# Reading a charged, polar patch: a minibinder against an Lcl C-terminal domain

The target is an Lcl C-terminal domain-containing protein from Pseudomonadota.

Target sequence: MERLMQSIGRAEAPAVAVQPDDKPQIGSYWPNQGGFYAGDMRGDDGTIYGLIVSDFGDAKDAGSAKWGPDGERDLSHWDGLDNTRRLVNDCQAAKLATTHSADEHKDFYLPARRELQLAAANVPHLFGDESWYWSSTNYGQSTAWAVDFEYGRTDVNDRSRGFGVRPVRRFIY

The binder is a 70-residue minibinder.

Starting design: QKRDKYERLMRKALEKQNFDGLDEKELREELIKARNRLMDKKFDDKEDRDDVYDFFAEFIEEEIEAYRQQ

In silico complex, binder last:
């Protein structure tokens, strides 16, 4: 009886991961990391990373772009880095995201649907409150996921529309 | 009320389109494109544009749910 409770109890005190000394609160600029800390994501491979939202001040984005041409894709809802690598050669929004660099980091990308939703939940004030923003996640062959920061909507839209691009990057723990 | 007006506009915008043989994802894409054409044509400068968008978003989800019930 007591030995079974002992086995079950092992999960109650997992090891606490060591945090970087300079990690800020959510919403604060992460020194030398190229932007604002928006919280942690879990990637498709189970790796945990910090999401960093680029800094564009009052402009709120890197510019506007259409998403890209029509065509069937099977892009991740979680892994915007991999999505962007698959899109960068022919998709305007992804290409725009990859032109950004800050604090000597050049690994910015177009956030996936769920990465952009994390940003909407945690750091909506960094985005234009009358604007839609593209994610790197397609829906079918002619639409892709976007987020409207005015009303907090997540919805699909046709790829020909010009929406904002807000590059993100990862802090690897 | 406004909901009845908006539904009639969307139904009219769709009446010439053929949705036979589309799967759910294809149907959603076509409904979204029809919404966007209607919004651009009829509601580009209207002060109730966001209310109209909300109605069309609900309309599309109701159509998709009806498709799922087949």
């Amino acid at each position: 009886m007591e030995r079974l409770m002992q086995s079950i109890g092992r999960a109650e005190a997992p090891a606490v991961a060591v945090q970087p000394d300079d990690k800020p609160q959510i919403g604060s600029y992460w020194p030398n990391q190229g932007g604002f800390y928006a919280g942690d994501m879990r990637g498709d491979d189970g790796t945990i990373y910090g999401l960093i939202v680029s800094d564009f001040g009052d402009a709120k984005d890197a510019g506007s772009a259409k998403w890209g041409p029509d065509g069937e894709r099977d892009l991740s809802h979680w892994d915007g880095l991999d999505n962007t690598r698959r899109l960068v050669n022919d998709c305007q929004a992804a290409k725009l995201a990859t032109t950004h660099s800050a604090d000597e980091h050049k690994d910015f990308y177009l956030p996936a649907r769920r990465e952009l939703q994390l940003a909407a939940a945690n750091v909506p004030h960094l985005f234009g409150d009358e604007s839609w923003y593209w994610s790197s996640t397609n829906y079918g062959q002619s639409t892709a996921w976007a987020v409207d920061f005015e009303y907090g909507r997540t919805d699909v839209n046709d790829r020909s529309r010009g929406f904002g691009v807000r590059p993100v990057r990862r802090f690897i723990y | 009320q406004k909901r009845d007006k908006y539904e009639r506009l969307m139904r009219k915008a769709l009446e010439k389109q053929n949705f036979d043989g589309l799967d759910e994802k294809e149907l959603r894409e076509e409904l979204i494109k029809a919404r966007n054409r209607l919004m651009d044509k009829k509601f580009d400068d209207k002060e109730d544009r966001d209310d109209v968008y909300d109605f069309f978003a609900e309309f599309i989800e109701e159509e998709i749910e009806a498709y799922r019930q087949q």

Every structure and every outcome described here is computed; nothing has been measured in a laboratory.

The target site mixes strands and loops. The strands supply W132, T143, R153, D155, V156, N157 and D158; the loops supply Y139, G140, Q141, S142, Y151 and R161. It is a patch rich in charge and hydrogen-bonding groups, with a few aromatic and greasy spots.

The starting binder meets it with two helices. On helix 2, K25 and R28 reach target Y139, E29 hydrogen-bonds along the loop from Q141 to T143, and I32 rests against V156. Further along, K33 bonds to S142, R35 pairs with D155, N36 bonds to N157 and D40 pairs with R161. On helix 3, D50 touches Y151, Y53 covers W132 and R153, and D54 pairs with R153.

Each trial changes one or two binder residues in the best design so far, called the reference. The mutations come first, so you can guess before reading on.

## Trial 1: R35Q/Y53E

Together, R35Q and Y53E are predicted to be harmful, and the reference stays as it was. In the reference, R35 on helix 2 forms a salt bridge with target D155, while Y53 on helix 3 lies against W132 and R153 and hydrogen-bonds to D155. Q35 makes no lasting contact. E53 gains a salt bridge with R153 but gives up the tyrosine's other contacts. One likely cost is that E53 brings a negative charge near D155, which is also negative. The pair was tested together, so the blame cannot be divided.

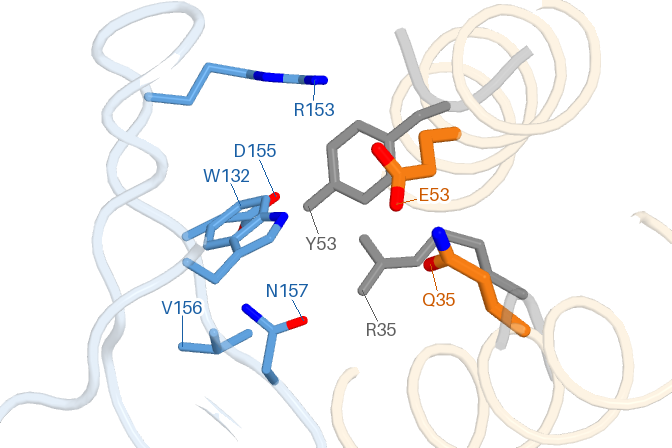
Close-up of R35Q/Y53E with target residues W132, R153, D155, V156 and N157; the old side chains are gray, the new ones orange and the target blue. Dashes in these pictures mark polar contacts in a single prediction; only those that persist from model to model count as bonds in the text.

## Trial 2: E29L/D54E

E29L combined with D54E has a strongly negative predicted effect, so the reference is kept. E29, on helix 2, hydrogen-bonds to the side chains of S142 and T143 and to the backbone of Q141, S142 and T143. D54, on helix 3, pairs with R153. With both changed, the prediction no longer settles on a trustworthy binding mode. Leucine cannot hydrogen-bond through its side chain, which probably matters at a spot so dependent on such bonds. D54E keeps the negative charge but is longer, and its own share is unknown.

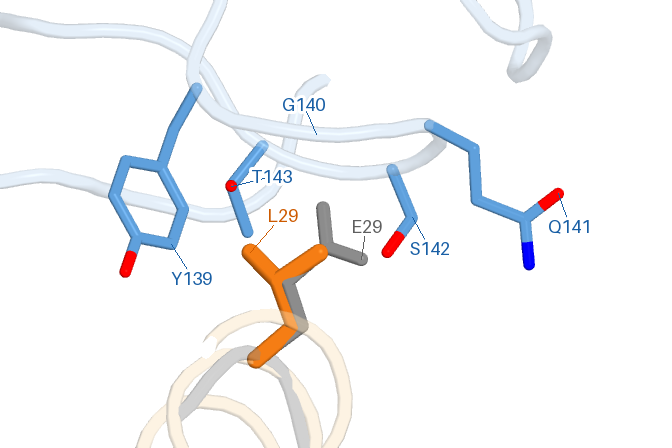
Close-up of E29L, laid onto the earlier design's pose, with target residues Y139, G140, Q141, S142 and T143.

## Trial 3: E29M/D54E

With E29M and D54E, predicted affinity is far lower, and the reference does not change. The setting is that of trial 2: position 29 faces the polar loop around S142 and T143, and position 54 faces R153. Methionine is more flexible than leucine but still largely greasy, so it is presumably no better at replacing the glutamate's hydrogen bonds. Again the modelled complex is too uncertain to list new contacts, and D54E is present in both trials, so neither isolates position 29.

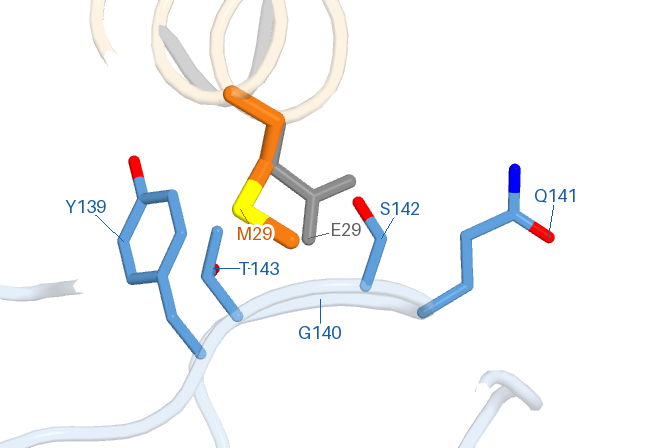
Close-up of E29M, laid onto the earlier design's pose, with target residues Y139, G140, Q141, S142 and T143.

## Trial 4: R35Q/N36R

R35Q and N36R, made together, are predicted to be strongly harmful; the reference stands. These neighbors on helix 2 hold adjacent stretches of the target: R35 through its salt bridge with D155, N36 through a hydrogen bond to N157. The mutations remove a positive charge from one position and add one at the next. A plausible problem is that R36, longer than asparagine and positively charged, comes near the target's own R161. No reliable pose emerges to test that idea, and the two effects cannot be separated.

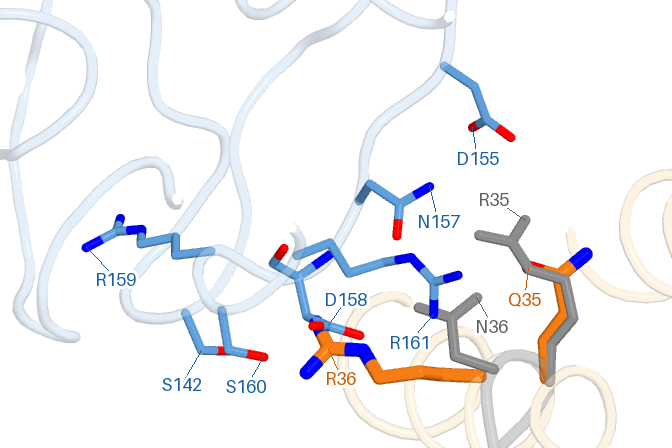
Close-up of R35Q/N36R, laid onto the earlier design's pose, with target residues S142, D155, N157, D158, R159, S160 and R161.

## Trial 5: K46Y

K46Y, on its own, is predicted to be strongly harmful, leaving the reference in place. K46 sits on helix 3 and has no lasting contact with the target, so no interface partner is lost directly. The mutation swaps a flexible, positively charged side chain for a bulky aromatic one, and the model then loses its confident view of the complex. The contacts do not explain why.

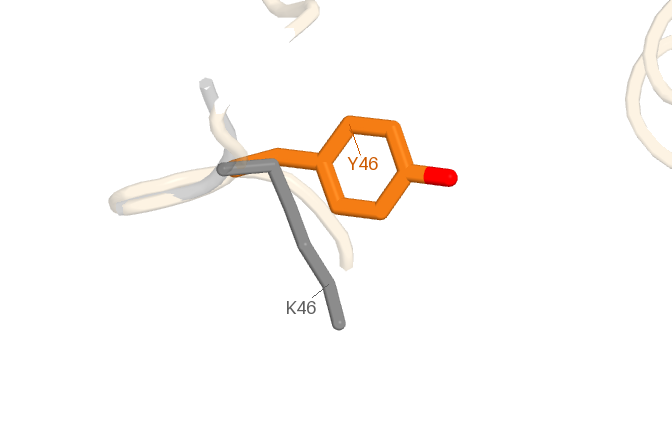
Close-up of K46Y, laid onto the earlier design's pose; no target residue is close enough to be drawn.

## Trial 6: K25V/K46Y

This trial pairs K25V with K46Y, and the predicted effect is positive: the double mutant becomes the new reference. K25, on helix 2, hydrogen-bonds to the backbone of Y139 and lies against Y139 and G140. V25 drops the hydrogen bond and keeps only the contact with Y139. Y46 still makes no lasting contact. A small greasy side chain may suit the aromatic face of Y139, though one hydrogen bond is the price. Since K46Y alone fared badly, K25V makes the difference in this background; whether it would help without Y46 is untested.

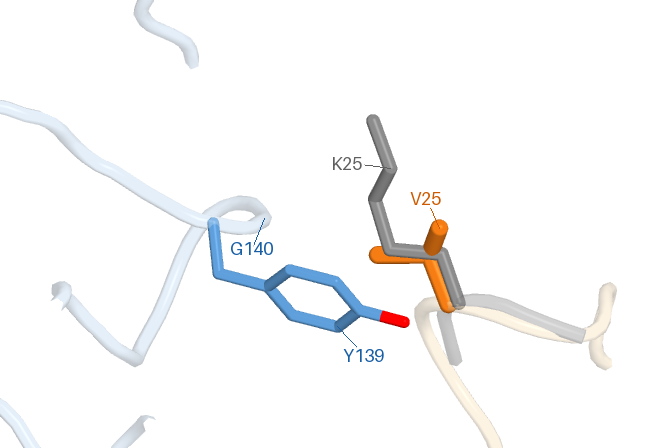
Close-up of K25V with target residues Y139 and G140.

## Trial 7: D50T

For D50T, predicted affinity is far lower, and the reference from trial 6 is retained. D50 lies on helix 3 and touches Y151 on a target loop. Threonine is of similar size but has a different shape and no charge. The model offers no dependable pose for the variant, so the fate of the Y151 contact is unclear. Losing one modest contact would not obviously account for so large a drop, and the contacts leave it unexplained.

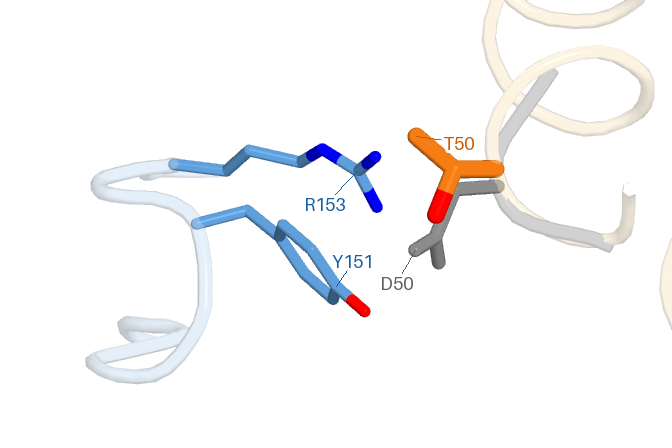
Close-up of D50T, laid onto the earlier design's pose, with target residues Y151 and R153.

## Trial 8: Y53Q

Y53Q is predicted to be roughly harmless: the design ranks level with the reference, which is therefore kept. That is striking, because Y53 covers W132 and R153 and hydrogen-bonds to D155, whereas Q53 holds on to nothing for long. The salt bridge between binder R35 and target D155 disappears too. Glutamine is polar and uncharged, so it probably sits without penalty among these charged target residues, even if it adds little. The contact list alone would have suggested a worse result.

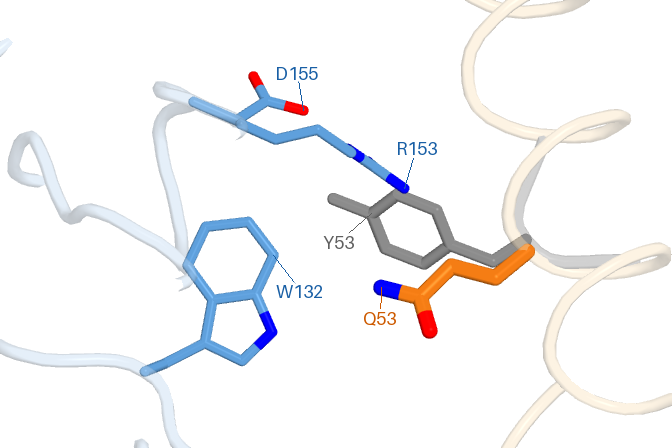
Close-up of Y53Q with target residues W132, R153 and D155.

## Trial 9: Y53L

Y53L changes the same helix 3 position, and here the predicted effect is strongly negative; the reference remains. Leucine could in principle lie against W132, but it has neither the tyrosine's aromatic ring nor its ability to hydrogen-bond to D155. The likely difficulty is a purely greasy side chain between the charged R153 and D155, where polar glutamine was tolerated. The variant's pose is not well defined, so this remains a guess.

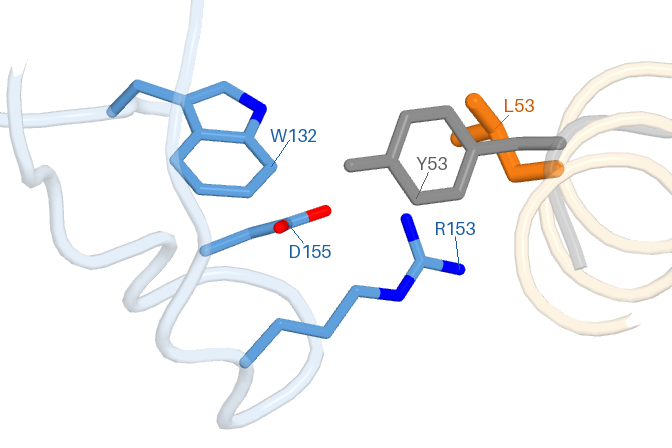
Close-up of Y53L, laid onto the earlier design's pose, with target residues W132, R153 and D155.

## Trial 10: D40Q/D50M

D40Q and D50M together are predicted to be strongly harmful, and the reference carries on unchanged. D40, on helix 2, forms a salt bridge with R161; D50, on helix 3, touches Y151. Glutamine is neutral, so it cannot keep the salt bridge, which may be part of the loss. Methionine replaces a short acid with a longer, greasy side chain. The complex is not confidently modelled, and neither mutation was tried alone, so their shares stay unknown.

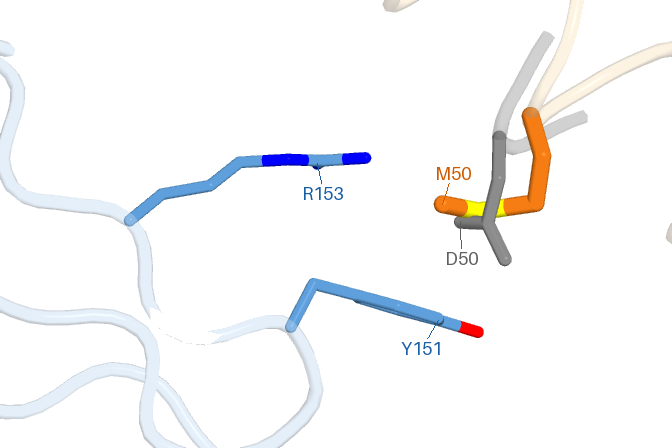
Close-up of D50M, laid onto the earlier design's pose, with target residues Y151 and R153.

## Trial 11: D50N

D50N is predicted to be helpful, and it is carried forward into a new reference alongside V25 and Y46. The change is small: asparagine is nearly the same size as aspartate but uncharged. N50 keeps the contact with target Y151 and adds a hydrogen bond to R153. That extra bond, gained without losing the original contact, is the likeliest reason for the improvement.

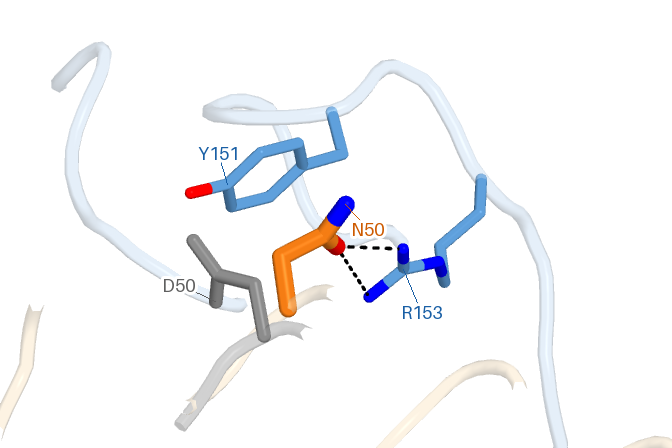
Close-up of D50N with target residues Y151 and R153.

## Trial 12: E29Y/K33P

E29Y with K33P gives a far lower predicted affinity, so the reference stays. Both positions are on helix 2. E29 hydrogen-bonds along the loop from G140 to T143, and K33 bonds to S142 while lying against D158. Tyrosine is bulkier and uncharged, and proline cannot form salt bridges or side-chain hydrogen bonds. Proline also tends to disrupt helices, a probable problem in the helix carrying so much of the interface. No firm pose results, and the two mutations cannot be judged separately.

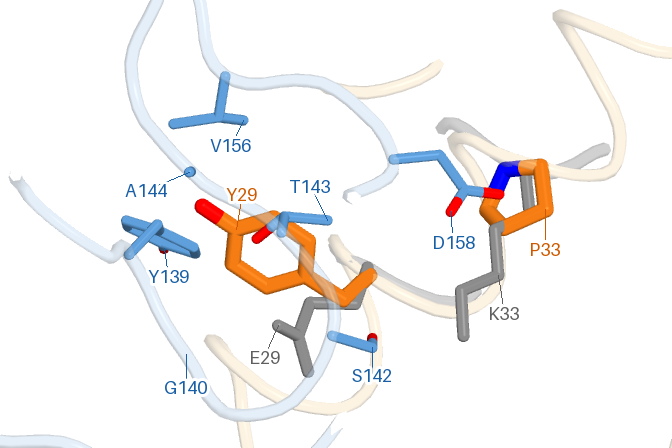
Close-up of E29Y/K33P, laid onto the earlier design's pose, with target residues Y139, G140, S142, T143, A144, V156 and D158.

## Trial 13: R49K/D54P

The pairing of R49K and D54P is predicted to be strongly harmful; nothing is carried forward. R49, on helix 3, sits near the target's R161, a meeting of like charges that lysine would preserve. D54 forms a salt bridge with R153, which proline cannot make. That loss may contribute, but the pose is unreliable and the contacts do not settle which mutation does the damage.

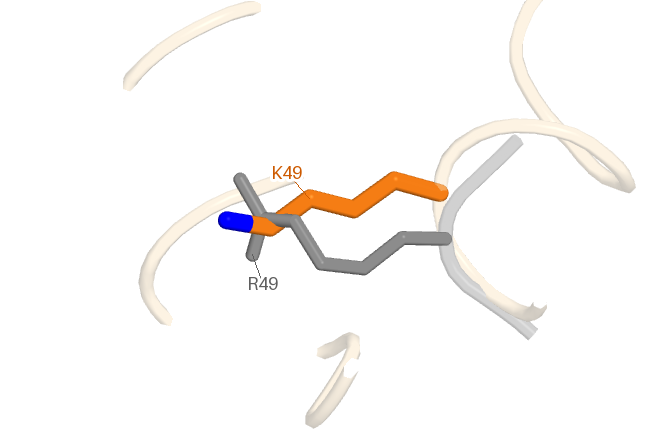
Close-up of R49K; no target residue is close enough to be drawn.

## Trial 14: R35E

R35E, a single mutation, has a strongly negative predicted effect, and the reference holds. R35 on helix 2 pairs its positive charge with the negative D155. Glutamate reverses that charge, so attraction would probably become repulsion. The model finds no convincing arrangement for the variant. With no companion mutation, this result belongs to position 35 alone.

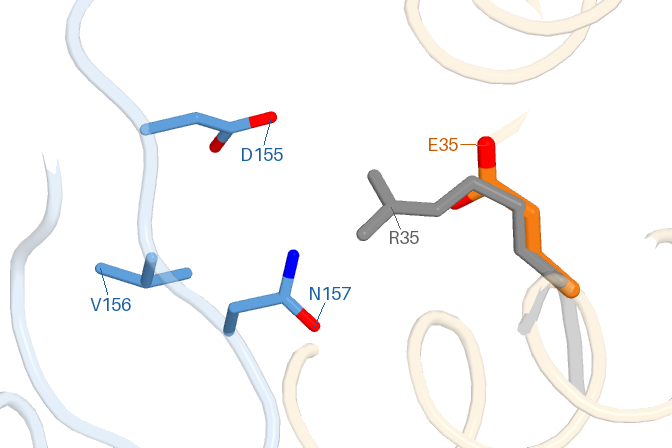
Close-up of R35E, laid onto the earlier design's pose, with target residues D155, V156 and N157.

## Trial 15: I32V/R49K

I32V and R49K, tried together, are predicted to be strongly harmful, and the reference is not replaced. I32 is the greasy residue of helix 2 that lies against V156. Valine is also greasy but slightly smaller, so it may fill that contact less well. R49K keeps the positive charge near R161. Both changes look conservative, yet confidence in the complex collapses, and the contacts do not show which one is responsible.

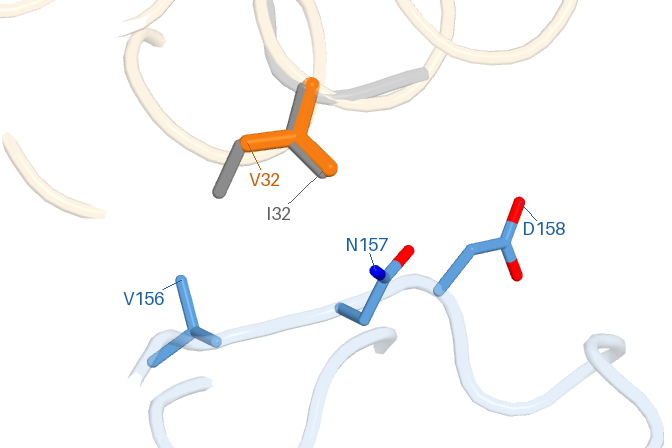
Close-up of I32V, laid onto the earlier design's pose, with target residues V156, N157 and D158.

## Trial 16: E30K/D54P

E30K plus D54P comes out about level with the reference, so the pair is predicted to be close to harmless but is not adopted. E30, on helix 2, has no lasting target contact, and neither does K30. P54 only grazes R153 where D54 had a salt bridge. Elsewhere, K33 trades its hydrogen bond to S142 for a salt bridge with D158, and N36 loses its contact with R161. The new salt bridge may offset the lost one. In this pairing, at least, D54P is tolerated.

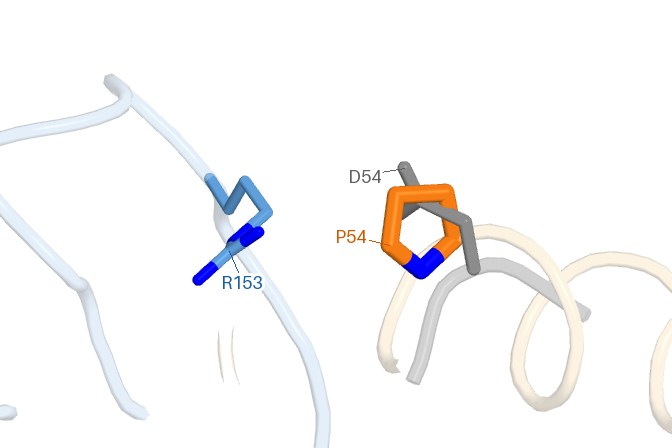
Close-up of D54P with target residue R153.

## Trial 17: I32V/A66K

I32V returns, now with A66K, and predicted affinity is again far lower; the reference is unchanged. This time there is a pose to read, and it has shifted. V32 no longer keeps hold of V156, and E29 loses its hydrogen bonds to the backbone of G140 and to T143. Position 66, on helix 3, has no lasting target contact before or after. Valine's smaller size may weaken the grip on V156, but A66K could also play a part.

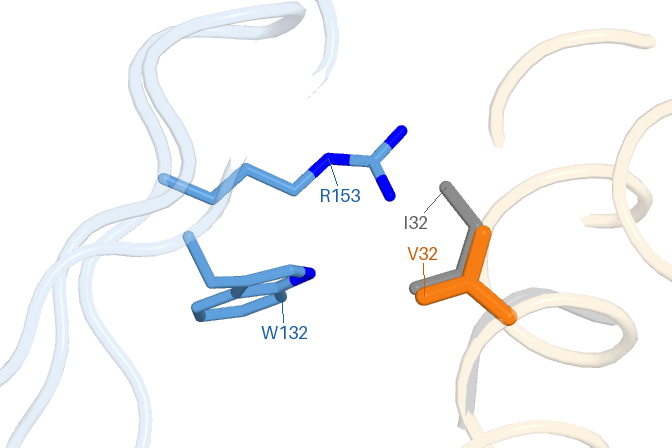
Close-up of I32V, with the old binder laid onto the new pose, and target residues W132 and R153.

## Trial 18: E29K

E29K, alone, is predicted to be strongly harmful, so the reference survives. E29 hydrogen-bonds to S142 and T143 and to the backbone of G140, Q141, S142 and T143. Lysine is longer and carries the opposite charge, so it is unlikely to reproduce that network. No confident pose is available to show what it does instead. Because nothing else changed, this trial does isolate position 29.

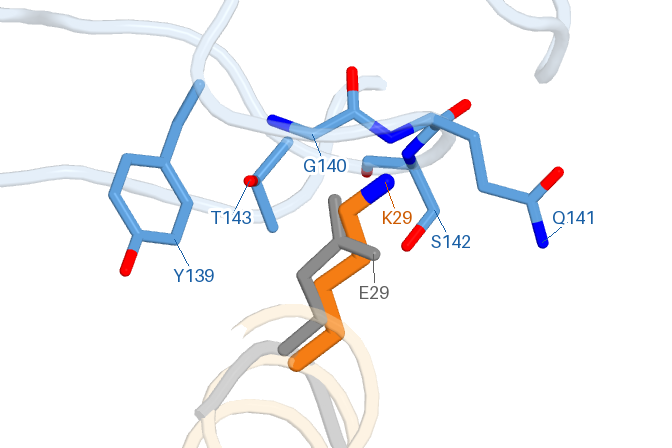
Close-up of E29K, laid onto the earlier design's pose, with target residues Y139, G140, Q141, S142 and T143.

## The final design

The best design is the reference set in trial 11, which differs from the start by K25V, K46Y and D50N. It is predicted to bind better than the starting design, through a confidently modelled interface.

Final design: QKRDKYERLMRKALEKQNFDGLDEVELREELIKARNRLMDKKFDDYEDRNDVYDFFAEFIEEEIEAYRQQ

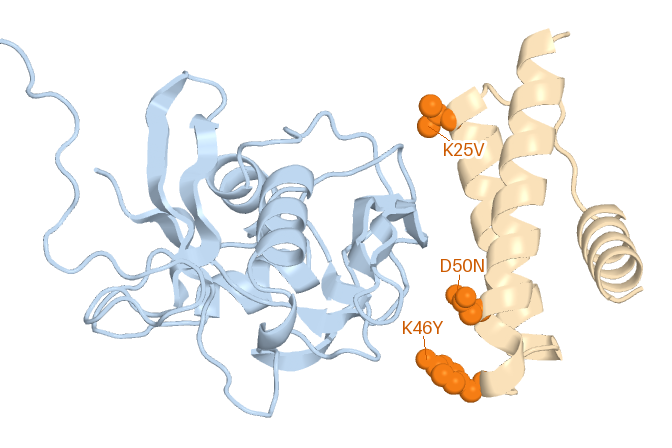
The whole final complex, with the target pale blue, the binder pale orange, and the side chains that differ from the start as orange spheres.

## What this target wants from a binder

The predictions favor a helix that matches the target's polar groups one by one. Position 29 should keep its glutamate, facing the loop from G140 to T143: lysine fails alone, while leucine, methionine and tyrosine fail in combinations. Position 35 wants a positive charge for D155. Reversing it is harmful, although the level result of Y53Q shows that losing that salt bridge need not be.

Greasy contacts are few and specific. Isoleucine at 32 suits V156, and both pairs containing valine there do badly, though neither isolates it. Valine at 25 suits Y139 when tyrosine is at 46; that tyrosine without V25 is harmful.

On helix 3, asparagine at 50 is the favored choice, touching Y151 and bonding to R153, while threonine is harmful. Position 53 accepts tyrosine or glutamine but not leucine. Aspartate at 54 pairs with R153, yet proline there is tolerated in one pairing, so this contact looks less essential.

Some advice must stay tentative. K33, N36, D40 and R49 changed only alongside other mutations, always with poor results, so keeping them is the cautious choice. R28, which bonds to Y139, was never changed. Above all, the predictions warn against putting greasy side chains among the charged residues, reversing a paired charge, or assuming that a position without contacts is free to change.